Editing an antibody against the terminase small subunit

Target, the terminase small subunit: MSVFALEQQLNKSKQAIDLRNLALKLSENAEFKKVILDEFCVKECARYAQLSADPTLSAEDRANSLALAQAAGHLKRYLSVLVRMGDVAESDLVNLQEQIELARAEEGAE

Starting antibody Fv, numbered sequentially along each chain: VH: EVQLQESGPSLVKPSQTLSLTCSVTGDYFLFYLLSWIRKFPGNKLEYMGYIKDDGGIYYHPSLKSRISITRDTSKNQHYLQLSSVTTEDTATYYCANGRLLYWGEGTLVTVSA VL: DIVLTQSPATLSVTPGDSVSLSCRASQSVDDYLHWYQQKSHESPRLLIKYASDLHSGIPSRFSGSGSGTDFTLSINSVETEDFGMYFCQQLYLRTATFGGGTKLEIK

Modelled complex:
Amino acid sequence: MSVFALEQQLNKSKQAIDLRNLALKLSENAEFKKVILDEFCVKECARYAQLSADPTLSAEDRANSLALAQAAGHLKRYLSVLVRMGDVAESDLVNLQEQIELARAEEGAE
Amino acid sequence: EVQLQESGPSLVKPSQTLSLTCSVTGDYFLFYLLSWIRKFPGNKLEYMGYIKDDGGIYYHPSLKSRISITRDTSKNQHYLQLSSVTTEDTATYYCANGRLLYWGEGTLVTVSA
Amino acid sequence: DIVLTQSPATLSVTPGDSVSLSCRASQSVDDYLHWYQQKSHESPRLLIKYASDLHSGIPSRFSGSGSGTDFTLSINSVETEDFGMYFCQQLYLRTATFGGGTKLEIK
């Protein structure tokens, strides 16, 4: 693989690591914890889950309530995927750096 | 506010398994990672590994053959096991959250015959 | 692993002096660098997070600067309670690494 192609792969891996680090930093932010993780993902999620079983609501309103409760799960899963993808990219980083050094040495020898 | 407390035996014999517990209380984080760190008598710090809230683990390669990090979510407890210890494993052991913003008080473990 | 090199190893000062402690990383860690104080028999005390963000409850005489590979912790007008060990720690990669520390001691 050429030095250029290897450097593009390294850049993608660094972008995945950057996004993981931002997701982790965001999860520690006080406003995000309060507004999203607590108010939305716990309190509102629980309220919508109860509404999804409320027999006084229409079937459409119950289904919409269930979708809103599930939104908390989708958000948390997306953030978890970002962290996992960054962890995988980091596992590849050392090997990519070694391949680039080897490829540069071969190109310079010409 | 996250609070962490390490506990376990303060004295372990060589070749045995060191076992520590970290009890966690306070605010939950979405990406709850619990890390184990140790400080050697010369004040050198070593990052040992972590466990995530989904059960995912990472071990520092230098410890990979001897280390196990596990959890019991029903008790809000996390466990460190380090097998085949030697006197070189004498250290103060800490647990911390995954971004290392909150640390436990630490527990000194001495390995001696 | 990312190596963090702190200098000097020991800094002897008189209360009231202003000091700077250095941390150099072997590769870029962007701003994912924390500074800690540790006194004997205590857990590390977070001072500065993310290179320059003063942690809640830390006196304003502490400040941090830098990004990438070169970082500085500054203490303006050292007080007697500031003597102890200071270390940096990176969190750019999953394996956090720590500097060897700088001992701040009374002259």
């Amino acid at each position: 693989m050429s030095v250029f192609a290897l450097e593009q792969q390294l850049n993608k891996s660094k972008q995945a690591i950057d996004l993981r680090n931002l997701a982790l930093k965001l999860s520690e932010n006080a406003e995000f914890k309060k507004v999203i993780l607590d108010e939305f993902c716990v309190k509102e999620c629980a309220r919508y889950a109860q509404l999804s079983a409320d027999p006084t609501l229409s079937a459409e309103d119950r289904a919409n309530s269930l979708a809103l409760a599930q939104a908390a799960g989708h958000l948390k899963r997306y953030l978890s995927v970002l962290v996992r993808m960054g962890d995988v990219a980091e596992s590849d980083l050392v090997n990519l750096q070694e391949q680039i050094e080897l490829a540069r040495a071969e190109e310079g020898a010409e | 506010e996250v609070q962490l407390q390490e506990s376990g035996p303060s004295l372990v014999k060589p070749s045995q398994t060191l076992s520590l517990t970290c009890s966690v209380t306070g605010d939950y984080f979405l990406f709850y990672l619990l890390s184990w760190i140790r400080k050697f008598p010369g004040n050198k710090l070593e990052y040992m590994g972590y466990i995530k809230d989904d059960g995912g683990i990472y071990y520092h390669p230098s410890l990979k053959s001897r280390i196990s990090i596990t959890r019991d979510t029903s008790k809000n407890q996390h466990y460190l096991q380090l097998s085949s210890v030697t006197t070189e494993d004498t250290a103060t052991y800490y647990c911390a959250n995954g971004r290392l913003l909150y640390w436990g008080e630490g527990t000194l473990v001495t390995v001696s015959a | 692993d990312i190596v963090l090199t702190q200098s000097p190893a020991t800094l002897s000062v008189t209360p009231g002096d202003s000091v700077s402690l250095s941390c150099r990383a072997s590769q870029s860690v962007d701003d994912y660098l924390h500074w800690y104080q540790q006194k004997s028999h205590e857990s590390p005390r977070l001072l500065i997070k993310y290179a320059s963000d003063l942690h809640s409850g830390i006196p304003s005489r502490f400040s941090g600067s830098g990004s990438g590979t070169d970082f500085t912790l500054s203490i303006n007008s050292v007080e007697t309670e500031d003597f102890g060990m200071y270390f940096c720690q990176q969190l750019y990669l999953r394996t956090a690494t720590f500097g060897g520390g700088t001992k701040l001691e009374i002259k």

All structures and binding effects described here are computed by a model, not measured.

Q: Heavy-chain Asn97 hydrogen-bonds to target Glu28, and light-chain Tyr50 packs against target Lys25. What happens with heavy-chain N97D and light-chain Y50F together?

A: Predicted affinity is about the same, so the starting design remains the incumbent, the best so far and the base for the next edits. Asp97 loses the hydrogen bond, while Phe50 still rests on Lys25. Contacts also shift elsewhere, so gains and losses may cancel.

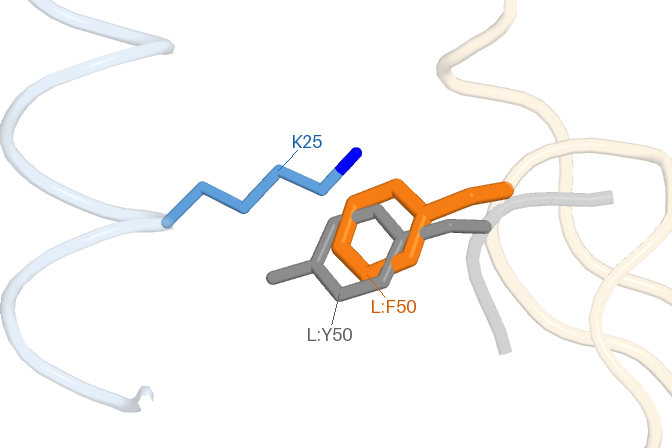
Light-chain Y50F beside target Lys25, with the old side chain gray, the new one orange and target residues blue. Dashes in these pictures mark polar contacts in a single prediction; some don't hold up in repeat predictions, and the text doesn't count them.

Q: Heavy-chain Leu30, in CDR-H1, lies against target Lys76 and Leu79. How does L30F fare?

A: It performs on a par with the incumbent in silico and is not kept. Phe30 holds on to Lys76 but leaves Leu79, suggesting that this particular contact matters little.

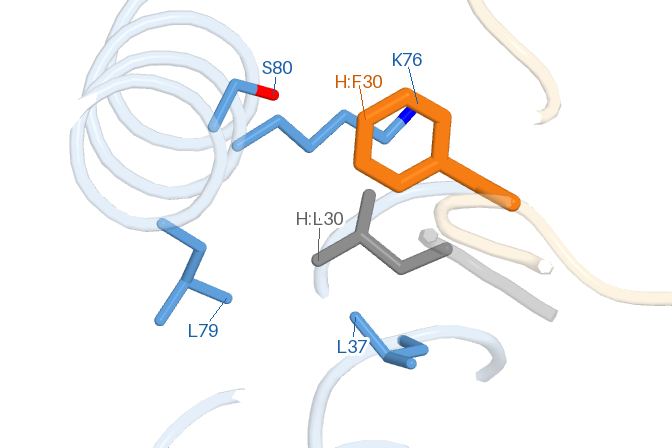
Heavy-chain L30F with target Leu37, Lys76, Leu79 and Ser80.

Q: Light-chain Leu93, in CDR-L3, packs against target Glu90. What does L93W do?

A: Predicted affinity barely moves, and the incumbent stays. Trp93 reaches target Leu93 as well as Glu90, and light-chain Tyr92 gains a hydrogen bond to target Asp18. There seems to be room for a large ring, but no clear reward.

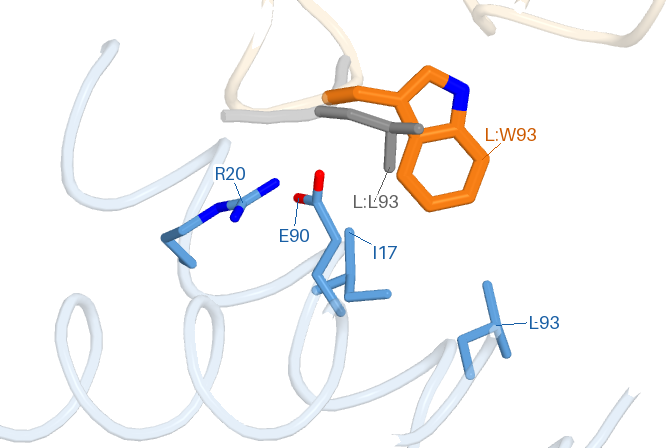
Light-chain L93W with target Ile17, Arg20, Glu90 and Leu93.

Q: Light-chain Tyr92 packs against target Ile17 and makes backbone hydrogen bonds with target Arg20 and Asn21. What follows from Y92E?

A: Predicted affinity falls sharply, and the edit is dropped. The antibody shifts on the target, with Glu92 only grazing target Arg20 and Glu90. A charged side chain probably substitutes poorly for a ring on hydrophobic Ile17, especially with acidic target Asp18 nearby.

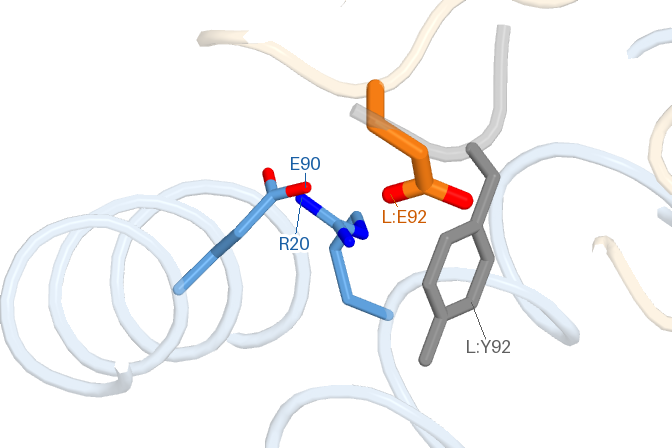
Light-chain Y92E with target Arg20 and Glu90, the old binder laid onto the new pose.

Q: What about Y92D at the same light-chain position, where tyrosine contacts target Ile17, Arg20 and Asn21?

A: This design underperforms the incumbent by a wide margin in silico and is discarded. The model cannot place it with confidence, so its contacts are unknown. Losing the ring and adding negative charge is again a plausible cause.

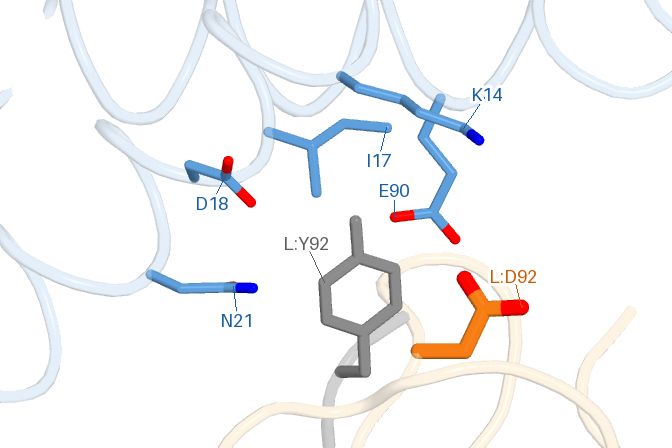
Light-chain Y92D laid onto the earlier design's pose, with target Lys14, Ile17, Asp18, Asn21 and Glu90.

Q: And if light-chain Tyr92, with those same contacts, is replaced through Y92Q?

A: The edit is expected to reduce affinity, though less than either acid, and is not kept. Gln92 preserves the backbone bonds to target Arg20 and Asn21 but loses the packing on Ile17. Since glutamine is neutral, charge alone seems insufficient to explain this position's sensitivity.

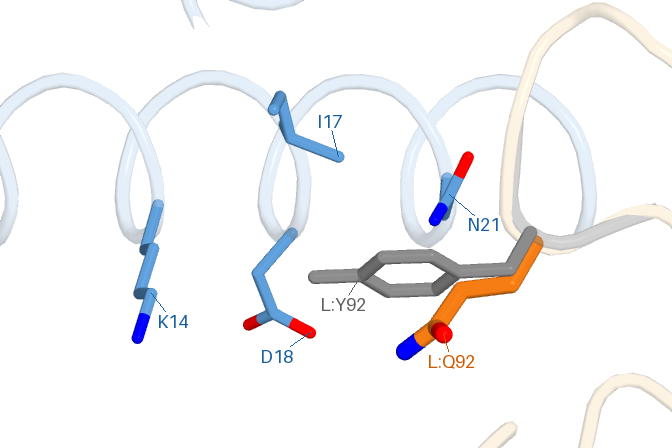
Light-chain Y92Q with target Lys14, Ile17, Asp18 and Asn21.

Q: Neither heavy-chain Gly98 in CDR-H3 nor light-chain Ala96 in CDR-L3 has a steady target contact. What do heavy-chain G98A and light-chain A96Y do together?

A: Predicted affinity increases, and this design becomes the incumbent with both edits. Neither new residue makes steady contact either. Elsewhere, heavy-chain Asp54 gains a salt bridge to target Arg84 and light-chain Arg94 packs against target Arg20, while some other contacts lapse. The added bulk may help position the loops, but neither edit can be credited alone.

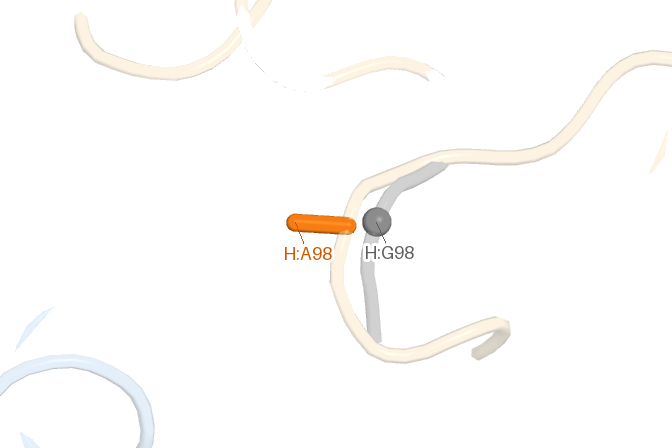
Heavy-chain G98A, with no target residue close enough to be drawn.

Q: Heavy-chain Tyr32, in CDR-H1, makes no lasting contact with the target. What is the effect of Y32F?

A: The design outperforms the incumbent in silico and replaces it, carrying Y32F forward alongside G98A and A96Y. Phe32 also stays off the target, but its heavy-chain neighbours gain packing: Phe29 on target Lys33, Leu30 on target Leu37 and Phe31 on target Leu24. Removing the hydroxyl may let the loop settle more snugly.

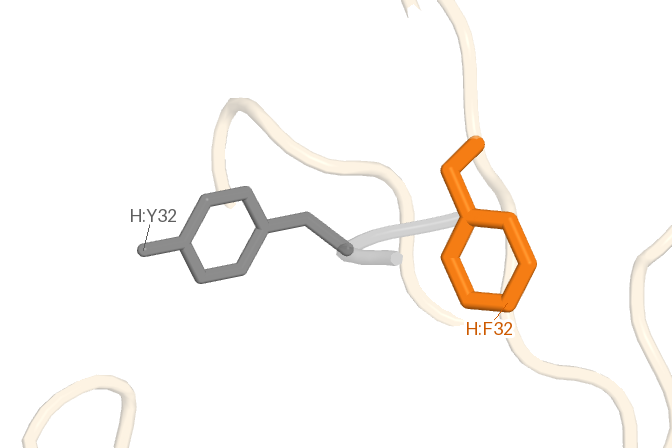
Heavy-chain Y32F, the old binder laid onto the new pose, with no target residue close enough to be drawn.

Q: Light-chain Thr95 forms a backbone hydrogen bond with target Glu90 in the incumbent. How does T95P compare?

A: Predicted affinity decreases, so Thr95 stays. The bond disappears, the pose shifts, and heavy-chain Phe31 leaves target Leu24, Ser27 and Val83. Proline has no backbone NH to donate and restricts the loop's shape, either of which could explain the loss.

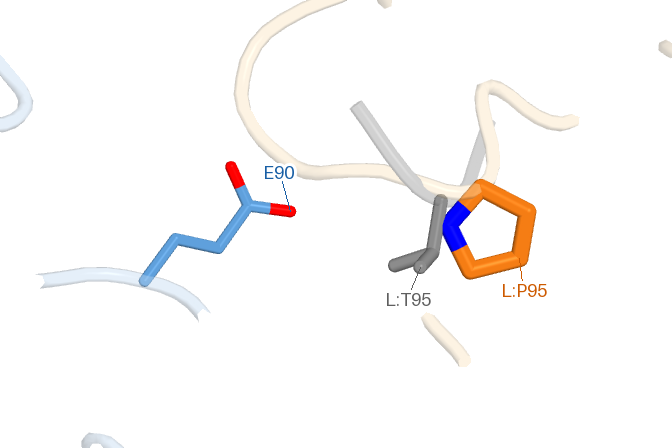
Light-chain T95P with target Glu90.

Q: Heavy-chain Arg99 packs against target Leu24 and Glu28 and forms a salt bridge with the latter. What does R99L change?

A: Predicted affinity is essentially unchanged, and the incumbent stands. Leu99 keeps both packing contacts without the salt bridge. A nonpolar side chain apparently serves as well as arginine, so the positive charge looks optional.

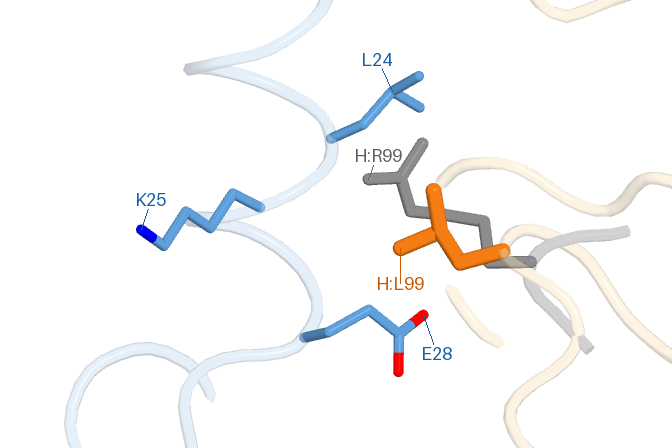
Heavy-chain R99L with target Leu24, Lys25 and Glu28.

Q: Light-chain Arg94 packs against target Arg20, Leu24 and Asp87, salt-bridges to Asp87 and makes a backbone hydrogen bond with target Glu90. What happens with R94K?

A: The two designs are about level in silico, so arginine stays. Lys94 loses Leu24 but keeps the rest, along with the same closeness to positively charged Arg20. Either basic residue seems able to pair with Asp87.

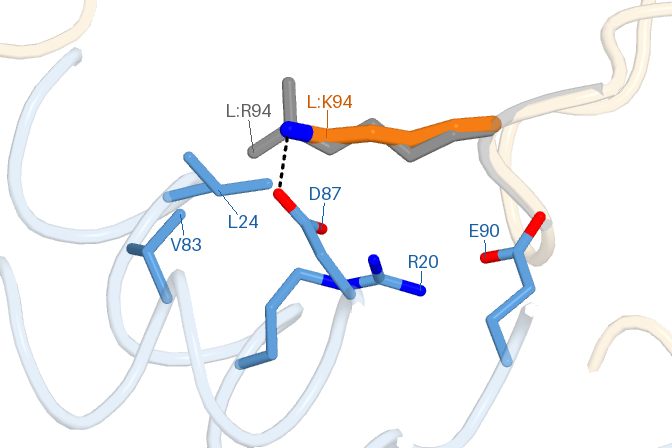
Light-chain R94K with target Arg20, Leu24, Val83, Asp87 and Glu90.

Q: Heavy-chain Lys52, in CDR-H2, also forms a salt bridge with target Asp87. What comes of K52P?

A: Predicted affinity falls, and the edit is set aside. Pro52 has no steady target contact, and a hydrogen bond gained between heavy-chain Tyr50 and Asp87 does not make up the difference. The lost charge pair may be responsible, though proline could also distort the loop.

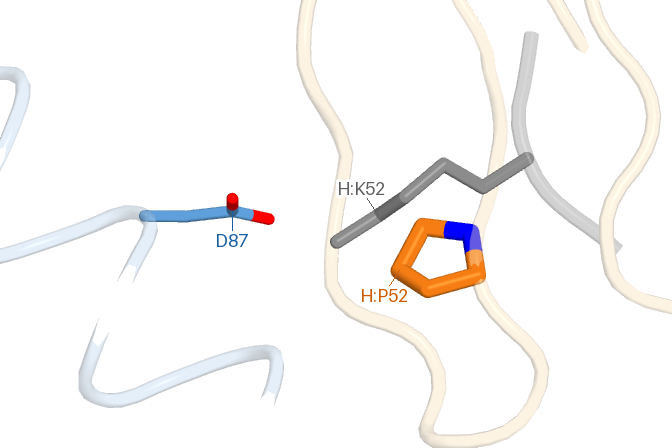
Heavy-chain K52P with target Asp87.

Q: In the incumbent, heavy-chain Asp54 only brushes target Arg84, and light-chain Leu93 packs against target Glu90. How do heavy-chain D54Q and light-chain L93A fare together?

A: The pair is expected to reduce affinity greatly, and neither is kept. Gln54 hydrogen-bonds to target Ser80, while Ala93 hardly reaches target Arg20 and Glu90. Light-chain Arg94 leaves target Leu24, and light-chain Thr95 loses its bond to Glu90. A small residue at 93 may loosen CDR-L3, but D54Q could share the blame.

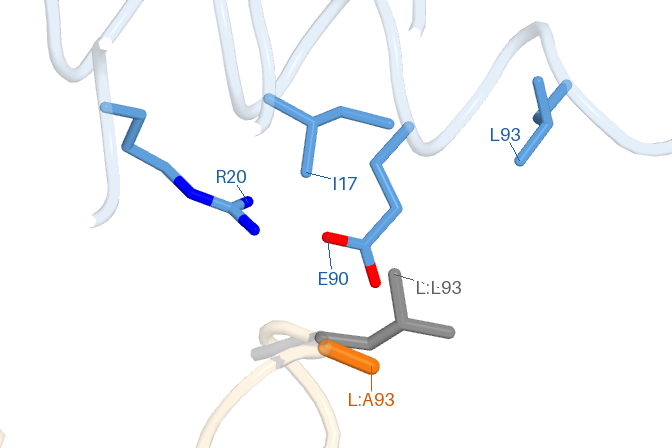
Light-chain L93A with target Ile17, Arg20, Glu90 and Leu93.

Q: Heavy-chain Phe29 rests on target Lys33, and heavy-chain Phe31 on target Leu24, Ser27, Leu79, Ser80 and Val83. What do F29L and F31G do together?

A: Predicted affinity holds roughly steady, and the incumbent is retained. Leu29 still packs against Lys33, but Gly31 loses all the ring's contacts. The contacts do not explain why this costs so little, and they show that an extensively packed residue need not be essential in the model.

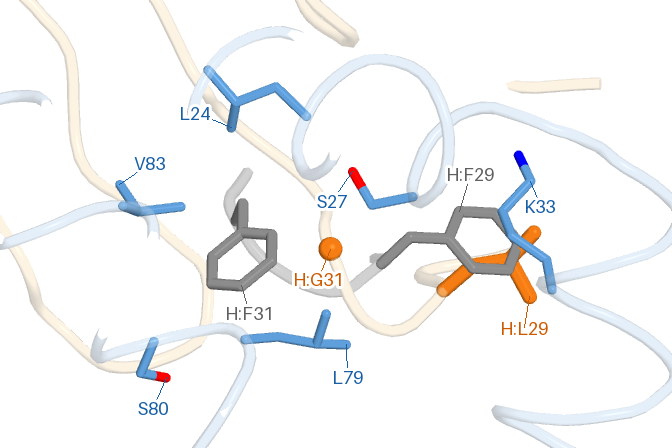
Heavy-chain F31G and F29L with target Leu24, Ser27, Lys33, Leu79, Ser80 and Val83.

Q: Heavy-chain Arg99 packs against target Leu24 and pairs with target Glu28, while light-chain Leu93 lies on target Glu90. What follows from heavy-chain R99D with light-chain L93H?

A: Predicted affinity drops steeply, and both edits are discarded. Asp99 loses Leu24 and puts a negative charge against Glu28, while His93 still packs on Glu90. Since leucine is tolerated at 99, repulsion and lost packing are likelier causes than the missing salt bridge, although histidine's share is not isolated.

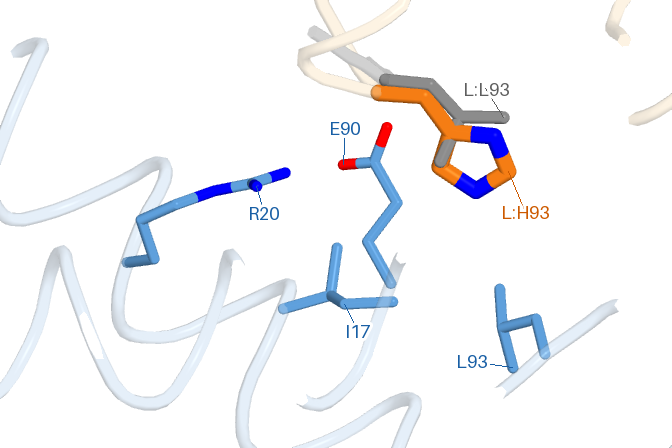
Light-chain L93H with target Ile17, Arg20, Glu90 and Leu93.

Q: Heavy-chain Asp54 sits at the fringe of target Arg84, and light-chain Tyr32 packs against target Asn21. What about heavy-chain D54A with light-chain Y32S?

A: The design underperforms in silico, leaving the incumbent in place. Neither new residue makes steady contact, and heavy-chain Lys52 loses its salt bridge to target Asp87. Serine is probably too short to cover Asn21, but removing the acid at 54 may matter too.

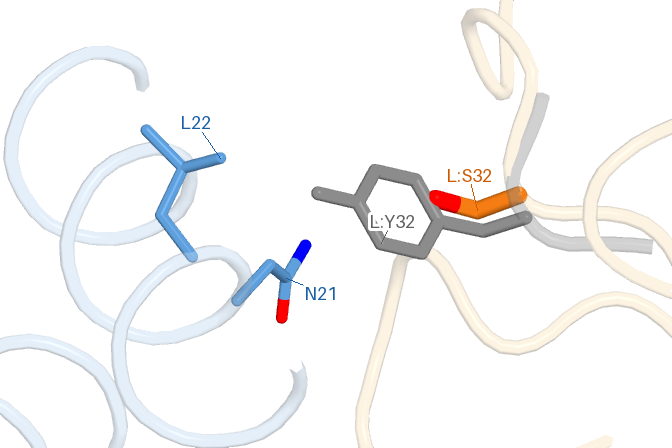
Light-chain Y32S with target Asn21 and Leu22.

Q: In the incumbent, light-chain Tyr92 hydrogen-bonds to target Asp18, besides its packing on Ile17 and backbone bonds with Arg20 and Asn21. What does Y92F do?

A: Predicted affinity decreases, and tyrosine stays. Phe92 keeps the packing and backbone bonds but has no hydroxyl for Asp18. Taken with the other substitutions here, this suggests that both the ring and its polar tip contribute.

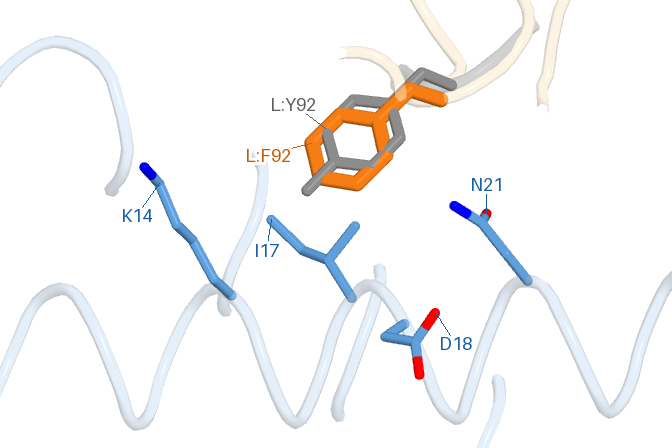
Light-chain Y92F with target Lys14, Ile17, Asp18 and Asn21.

The best design overall carries heavy-chain Y32F and G98A and light-chain A96Y. It has a confidently modelled interface and is expected to bind more tightly than the starting antibody.

Final sequence: VH: EVQLQESGPSLVKPSQTLSLTCSVTGDYFLFFLLSWIRKFPGNKLEYMGYIKDDGGIYYHPSLKSRISITRDTSKNQHYLQLSSVTTEDTATYYCANARLLYWGEGTLVTVSA VL: DIVLTQSPATLSVTPGDSVSLSCRASQSVDDYLHWYQQKSHESPRLLIKYASDLHSGIPSRFSGSGSGTDFTLSINSVETEDFGMYFCQQLYLRTYTFGGGTKLEIK

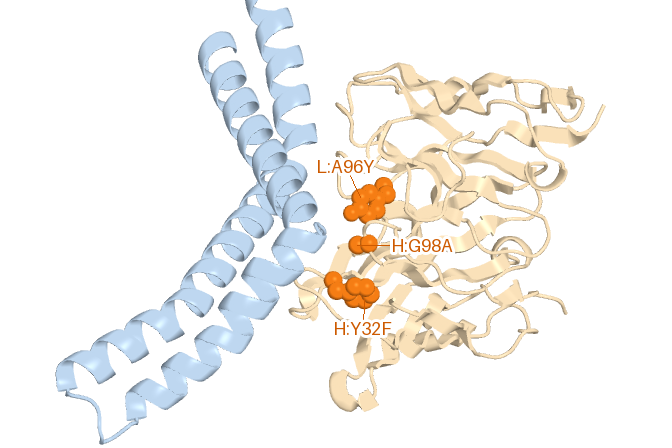
The final complex, with the target pale blue, the binder pale orange and the side chains that differ from the start as orange spheres.

Against this helical surface, the predictions most clearly favor tyrosine at light-chain 92, with its ring on target Ile17 and its hydroxyl toward target Asp18. Around target Asp87 and Glu90, they favor lysine at heavy-chain 52, arginine or lysine at light-chain 94, and a backbone free to hydrogen-bond at light-chain 95. Heavy-chain 99 accepts arginine or leucine against target Leu24 and Glu28. Paired edits tentatively support keeping leucine or tryptophan at light-chain 93, tyrosine at light-chain 32 and aspartate at heavy-chain 54.

The predictions disfavor acids at light-chain 92 and probably heavy-chain 99, and proline at heavy-chain 52 or light-chain 95. Larger rings at heavy-chain 30 or light-chain 93 add no clear benefit. The predicted gains come instead from residues without steady target contact, phenylalanine at heavy-chain 32 and the pairing of heavy-chain Ala98 with light-chain Tyr96, which may support the loops that meet the target.